# Designing a Minibinder for a Bacterial Protein-Tyrosine-Phosphatase

The target was a bacterial protein-tyrosine-phosphatase.

Target sequence: MHMTQPIRVLFVCLGNICRSPLAEAVFRHQVRERGLEGRIEIDSAGTSGYHRGSPPDRRSSETARRRGIELTGRSRSVVADDLNRFDYVIAMDAENEGALRDLLRASGGSARVHRLREWDPQPGDGDVPDPYYGGPRGFEDVHDIVERASAAFLDHVVREHGLHA

Starting binder sequence: MPRTEEEAERLLEEAFAYVDRLLNEYWDRGDMEALMRVAREFKDKLERVKADPGLVEEFIREFQ

The two are predicted to dock like this:
């Protein structure tokens, strides 16, 4: 019997230390809660190399941990091959999306590039705000947005691809 | 690769490493006024540092 390949999802922000590691971890948790961990592969990356090799931002990690979410991994830049390897490449904001669409055009890849908040039932301005330059409320707000939008995105992926536990 | 381009990238990584330490320190101490001041100043200067990496050392000195 030929095994169906998993759906591959990449979350992308600027630095890959605050927002995209959180989106990865939250989405992985939601995928696991639905019994879909064998159906969906998840990673994250950044549009820049500013934090290359760094673990997730300590402030973001602390905020997530209080909510039962562990952030893992090390910052890496998105590369052209990602746009061929991943089925979904999900931007946190419009600037991330623009950079990804430029890379997609240059690479000729097949990934579906979208902003995470396209699925947010409370879309705001369409961006997951960058908490790097803010205080504790910024990190809490980002977590709330990411949890809500990621759950709705997962519903979309499940429906679009006919996934079942 | 031009040495200037690699030097610019290295200096930007150094700038973020320095600012990360300051933000984390003020976060740990609960000094939100200092945290927000550093964050605002770095954000405002980031484009200047990207255009002239030599400003990284001056920027760091200003926060010591």
């Amino acid at each position: 019997m030929h095994m169906t390949q998993p759906i591959r999802v990449l979350f992308v922000c600027l630095g890959n230390i605050c927002r995209s590691p959180l989106a990865e971890a939250v989405f992985r948790h939601q995928v696991r809660e639905r019994g879909l961990e064998g159906r969906i592969e998840i990673d994250s990356a950044g549009t820049s190399g500013y934090h290359r090799g760094s673990p997730p931002d300590r402030r973001s990690s602390e905020t997530a941990r209080r909510r039962g979410i562990e952030l893992t991994g090390r910052s890496r830049s998105v590369v052209a091959d990602d746009l061929n390897r991943f089925d979904y490449v999900i931007a946190m904001d419009a600037e991330n999306e623009g950079a990804l669409r430029d890379l997609l055009r240059a690479s000729g890849g097949s990934a579906r590039v979208h902003r995470l908040r396209e699925w947010d039932p409370q879309p705001g301005d369409g961006d997951v705000p960058d908490p790097y330059y803010g205080g504790p409320r910024g990190f809490e707000d980002v977590h709330d947005i990411v949890e809500r939008a990621s759950a709705a995105f997962l519903d979309h992926v499940v429906r679009e691809h006919g996934l079942h536990a | 690769m031009p040495r200037t381009e690699e030097e610019a990238e290295r200096l930007l990584e150094e700038a973020f490493a320095y600012v990360d330490r300051l933000l984390n320190e003020y976060w740990d101490r609960g000094d939100m006024e200092a945290l927000m001041r550093v964050a605002r100043e770095f954000k405002d200067k980031l484009e200047r540092v990207k255009a002239d990496p030599g400003l990284v050392e001056e920027f760091i000195r200003e926060f010591q």

All structures and outcomes described here are predictions from a structural model, unverified by experiment.

## The two helices facing the target's Y132 loop

The L23I variant, set against the starting design as baseline, was predicted to be an equivalent binder. In the binder's first helix, L23 lay against target R59 and Y132, and isoleucine kept both contacts, although binder W27 lost touch with target F139. A hydrophobic side chain of the same size apparently served about as well despite its different branching. Leucine was retained.

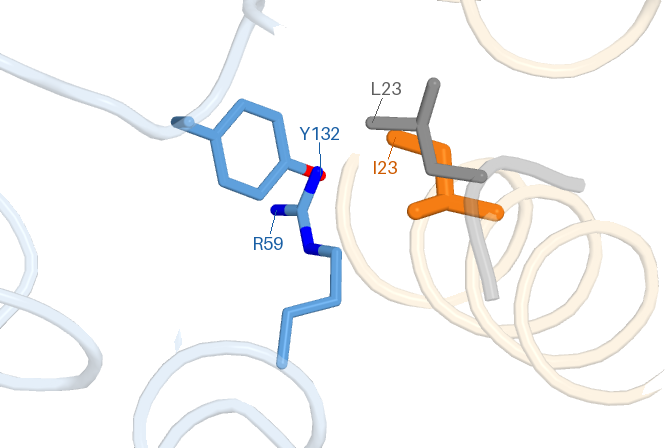
L23I beside target R59 and Y132, with the old side chain in gray, the new one in orange and the target's residues in blue. Here and below, any dashes link polar atoms that lie close in one sampled model; the text goes by what most predictions agree on, which may be fewer bonds.

L35K left the binder's predicted hold on the target looser than the baseline's. In the second helix, L35 had only grazed target G134 and G135, and with lysine there the binder could not be placed reliably. Glycines offer no opposite charge to a lysine, which may have made it a poor neighbor for this stretch of loop. The replacement was dropped.

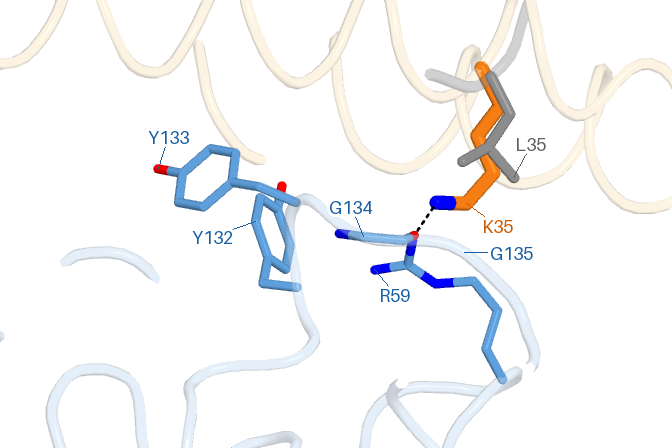
L35K, shown with target R59, Y132, Y133, G134 and G135.

Carrying F42W, the binder formed a modelled interaction stronger than that of the baseline. F42, in the second helix, had rested on target Y133, whereas tryptophan made only light contact with it. New packing appeared elsewhere, however: binder E13 on target R52, binder V19 on target Y132 and binder L46 on target Y133. The larger ring may therefore have helped indirectly, by adjusting how the helices sat. This variant became the baseline.

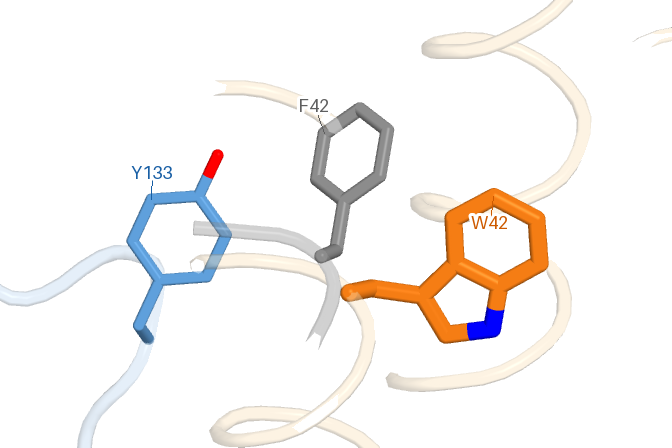
F42W, shown with target Y133.

## The first helix along target R52 and R58

The model suggested that N24Y greatly hindered recognition of the target. N24, in the first helix, had lain against target R58, but the tyrosine variant had no dependable bound arrangement from which to read contacts. A bulky aromatic ring may not have fitted where a small amide did. Asparagine stayed.

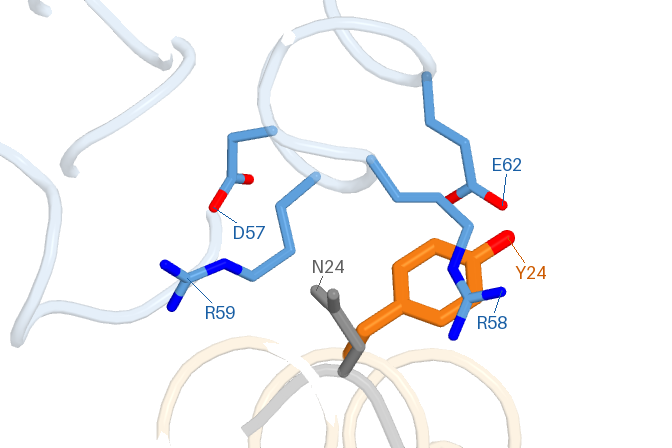
N24Y, with the variant laid onto the earlier design's bound position beside target D57, R58, R59 and E62.

E9I likely made the design a much looser binder than the baseline. Early in the first helix, E9 had only brushed target G49 and R52, yet with isoleucine the binder's placement became uncertain. Such marginal contacts did not explain so large an effect, though a hydrophobic group may have been ill suited to this polar edge. The replacement was not kept.

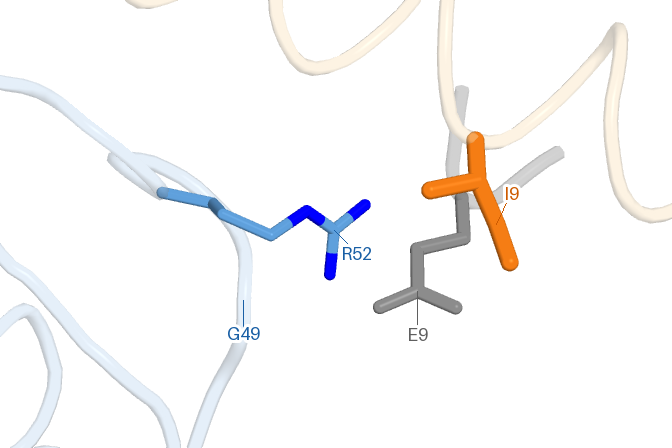
E9I, with the variant laid onto the earlier design's bound position beside target G49 and R52.

The computed binding outcome for E13R, compared with the baseline, was a gain. In the first helix, E13 had packed against target Y50 and R52 and formed a salt bridge with the latter. Arginine kept the tyrosine contact but gave up the bridge, putting a positive charge near target R52. Its long chain and flat guanidinium group can lie well against an aromatic ring, which perhaps outweighed the repulsion, although the contacts alone would not have suggested a gain. E13R joined F42W in the baseline.

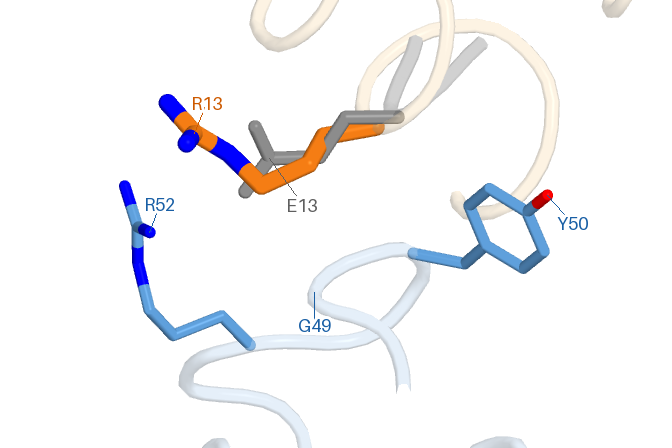
E13R, shown with target G49, Y50 and R52.

## Around target Y132 and Y133

The E47R variant, set against this baseline, was predicted to be a far weaker binder. Neither side chain at this second-helix position made lasting contact with the target. Even so, binder V19 lost its packing on target Y132, and binder L46 its packing on target Y133. Reversing the charge may have disturbed interactions within the binder and so shifted its binding face. Glutamate was retained.

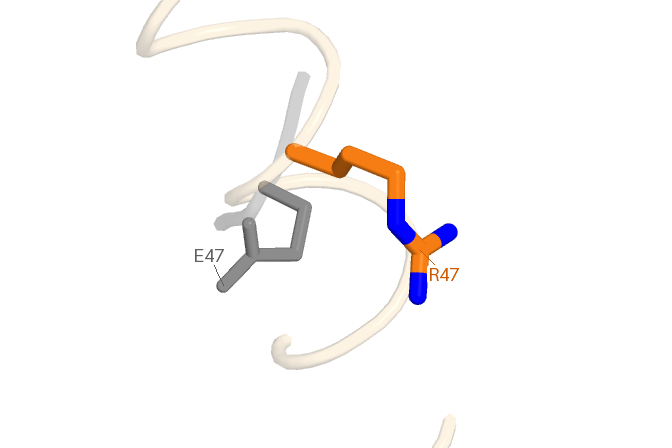
E47R, with no target residue close enough to be drawn.

V19I left the modelled hold on the target looser than the baseline's. Valine, in the first helix, had sat against target Y132, while isoleucine scarcely touched it despite being larger. The extra carbon presumably did not fit in a way that preserved the contact, a reminder that more hydrophobic bulk need not mean better packing. The baseline kept V19.

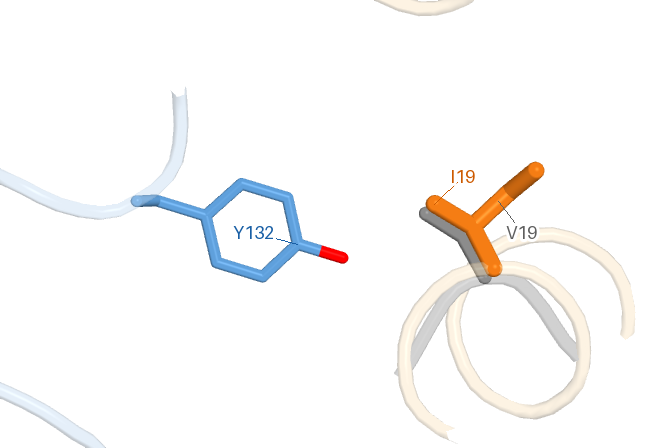
V19I, shown with target Y132.

With L46M, the binder was predicted to interact more strongly with the target than the baseline did. L46, in the second helix, had leaned on target Y133, and methionine merely skimmed it. Farther along the interface, binder N24 gained a hydrogen bond to target R58, and binder W27 came to rest on target G135. The flexible, unbranched side chain may have let the binder settle into these contacts. L46M was carried forward with F42W and E13R.

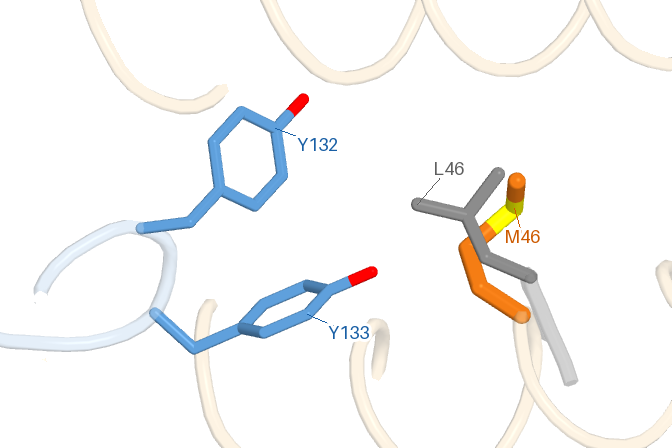
L46M, shown with target Y132 and Y133.

The model indicated that W42F, a return to the starting residue, hindered recognition of the target. Phenylalanine again packed against target Y133, which tryptophan had only grazed, and binder R13 gained contact with target R52. The added contacts thus did not account for the outcome. Tryptophan had now been favored in two backgrounds, consistent with a role in supporting the binder's shape, and it stayed.

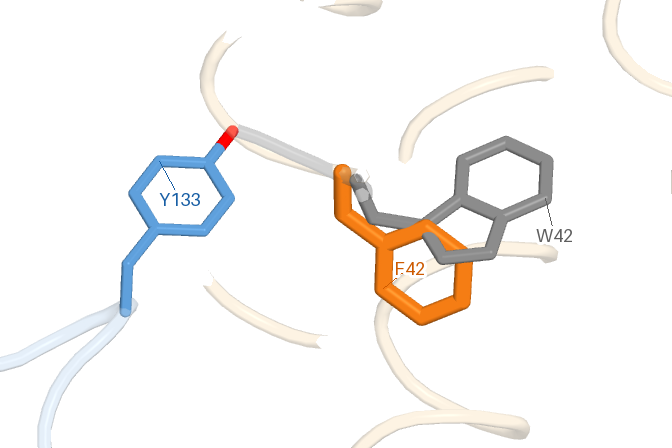
W42F, shown with target Y133.

## The target's Y133–P136 stretch and the binder's outer surface

M32F likely made binding neither tighter nor looser than the baseline's. At the start of the second helix, methionine and phenylalanine both lay against target P136. Either nonpolar side chain seemed able to cover the proline ring, with no evident advantage for an aromatic one. M32 was retained.

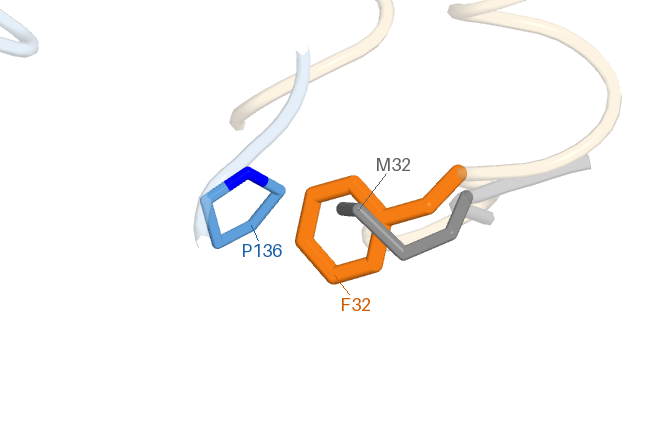
M32F, shown with target P136.

The predicted outcome for E25A, with the baseline as the point of comparison, was a wash. Neither glutamate nor alanine at this first-helix position engaged the target consistently. Removing the charge therefore appeared to cost the interface nothing, and alanine's preference for helices brought no clear benefit. The baseline was unchanged.

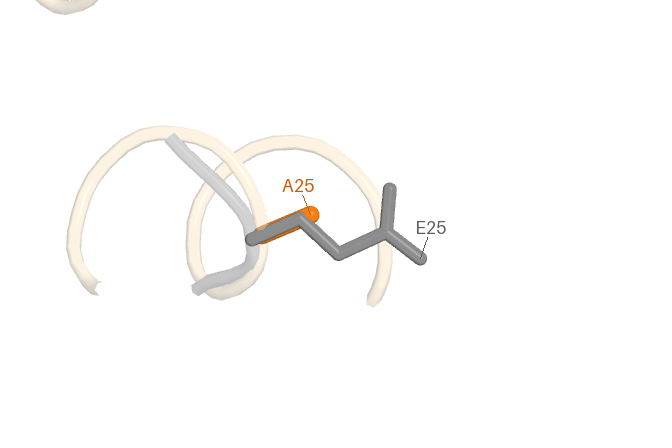
E25A, with no target residue near enough to be drawn.

The A39G variant was computed to bind about as well as the baseline. In the second helix, A39 had pressed its methyl group against target Y133, a ring that glycine hardly reached. Binder M46 now packed on that tyrosine, possibly making up for the missing methyl. Alanine was kept.

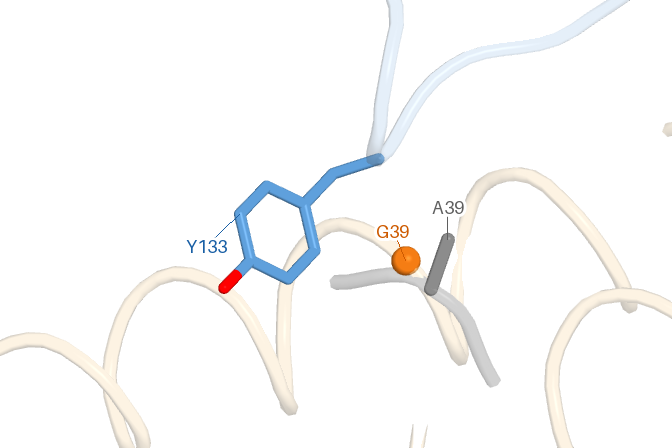
A39G, shown with target Y133.

D44E left the binder's expected hold on the target as it was in the baseline. This second-helix position had no persistent contact with the target before or after the replacement. Lengthening the side chain by one carbon while keeping its charge probably changed little that the target could sense, and D44 remained.

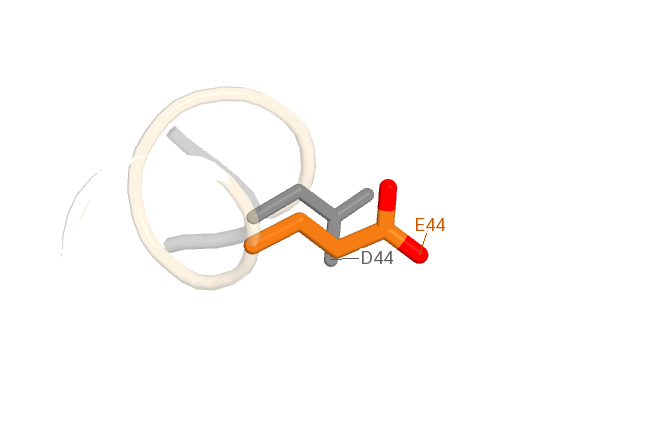
D44E, with no target residue close enough to appear.

## The center and rim of the interface

Carrying L23V, the binder formed a predicted interaction weaker than the baseline's. From the first helix, leucine had spanned target R59 and Y132, but valine reached only the arginine. Binder N24 also lost its hydrogen bond to target R58, binder W27 left target G135, and binder D20 came near the like-charged target D57. Since isoleucine had been tolerated in the starting design, valine's shortness seemed a likelier cause than its branching. Leucine stayed.

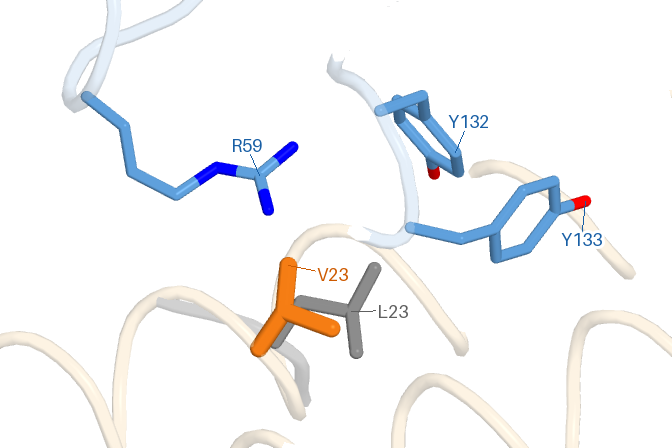
L23V, shown with target R59, Y132 and Y133.

The model suggested that E9N did not affect recognition of the target. In the baseline, E9 made only glancing contact with target R52 at the rim, and asparagine made none that lasted. Taken with E9I, this implied that the negative charge was dispensable, while polarity or side-chain shape might still matter. The replacement was not adopted.

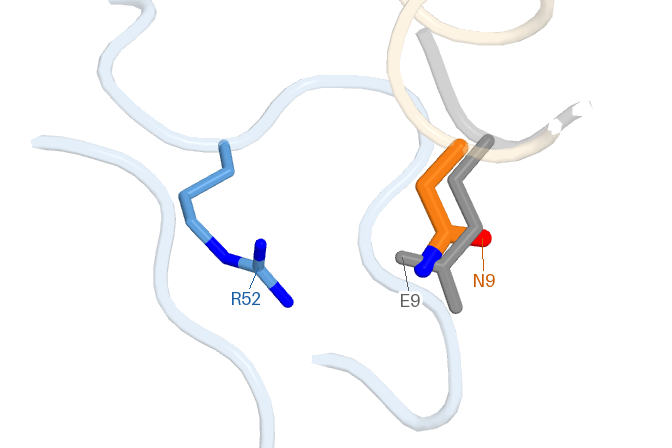
E9N, shown with target R52.

L35V likely made the design a looser binder than the baseline. Leucine had lightly touched target G134 and G135 from the second helix, whereas valine brushed only G134. Binder M46 gained packing on target Y133, but binder N24 lost its hydrogen bond to target R58. With lysine also disfavored here, the position seemed to need both leucine's reach and its nonpolar character. L35 was retained.

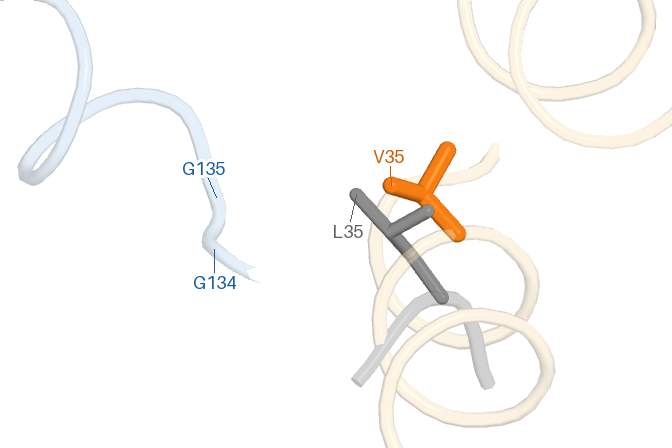
L35V, shown with target G134 and G135.

The computed outcome for L23K, compared with the baseline, was a large loss. Lysine still lay along target R59 but brought a like charge close to it, and it traded leucine's packing on target Y132 for a hydrogen bond to that residue's backbone. Hydrogen bonds from binder D20 to target H51 and from binder N24 to target R58 disappeared, and binder D20 approached the negative target D57. Binder W27 lost packing on target G135 and gained it on target E62, while binder M46 settled on target Y133. Repulsion and lost contacts at the center probably outweighed these additions, and the variant was set aside.

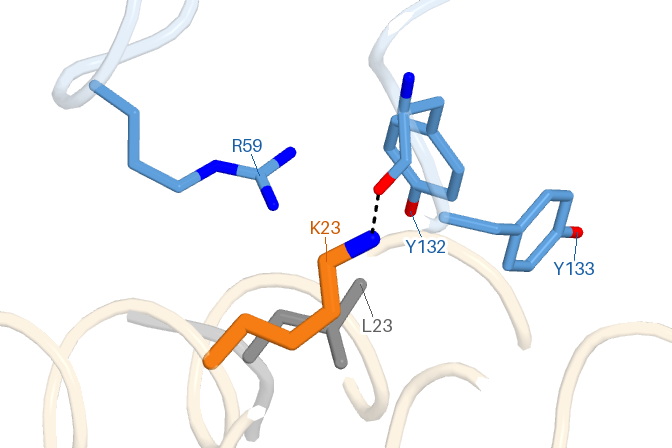
L23K, shown with target R59, Y132 and Y133.

The A39L variant, set against the baseline, was predicted to be a far weaker binder. Like alanine, leucine met target Y133 from the second helix, but binder V19, D20 and L23 all lost their packing on target Y132. Binder E9 gained packing and a hydrogen bond to the backbone at target G49, and binder W27 packed on target E62, without making up the difference. As glycine had been tolerated, the bulkier leucine probably wedged the first helix away from target Y132. Alanine stayed.

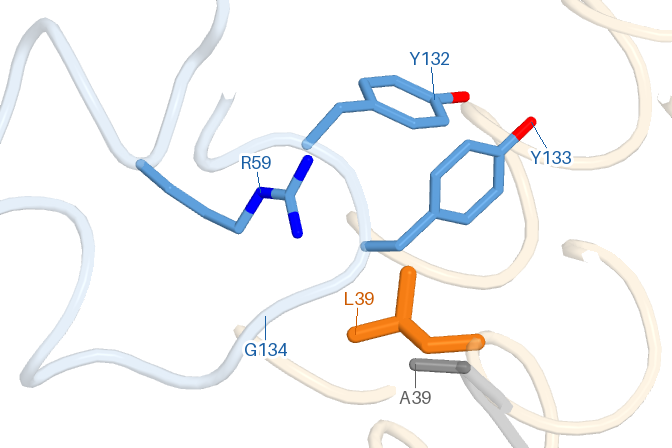
A39L, shown with target R59, Y132, Y133 and G134.

## The interface as a whole

The best design combined E13R, F42W and L46M. It was predicted to bind far better than the starting design, and its interface was modelled with confidence.

Final binder sequence: MPRTEEEAERLLREAFAYVDRLLNEYWDRGDMEALMRVAREWKDKMERVKADPGLVEEFIREFQ

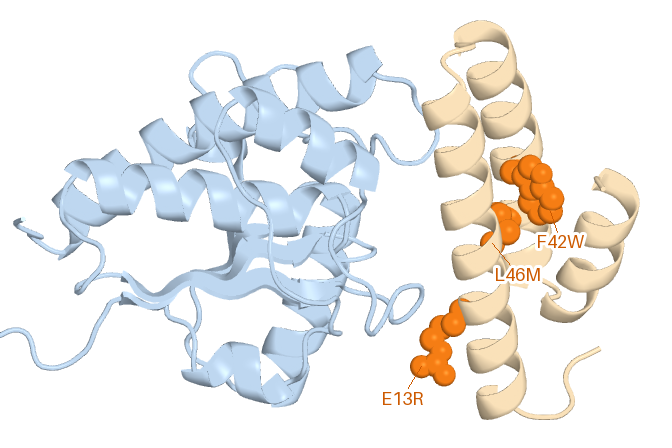
The whole final complex, with the target in pale blue, the binder in pale orange and the side chains changed by E13R, F42W and L46M as orange spheres.

The predictions favored a first helix that covered the target's aromatic residues with nonpolar surface and well-placed polar groups. Binder L12, R13 and F16 lay on target Y50, joined by K50 from the second helix, and arginine was preferred to glutamate at position 13 despite the nearby target R52. Binder F16, V19 and L23 gathered around target Y132, while binder D20 hydrogen-bonded to that tyrosine and to target H51. Farther along, binder N24 and D28 held target R58 by a hydrogen bond and a salt bridge, respectively. Binder W27 lay against target R59, G135, P136 and F139 and hydrogen-bonded to target E62. Several of these binder residues, including F16, D20 and W27, were never replaced, so their importance was inferred from contacts alone.

On the binder's second helix, A39 and K43 met target Y133, M36 met target G134, and either methionine or phenylalanine at position 32 covered target P136. Tryptophan at 42 and methionine at 46 were favored even though each touched the target less than the residue it replaced.

Above all, the predictions favored a close match of size and polarity in the binder: valine at 19, a leucine-sized hydrophobic residue at 23, asparagine at 24, leucine at 35, alanine or glycine at 39 and a polar residue at 9. They argued against added bulk at 19, 24 or 39, valine or lysine at 23 or 35, isoleucine at 9, and arginine in place of E47, even though that position made no lasting contact with the target.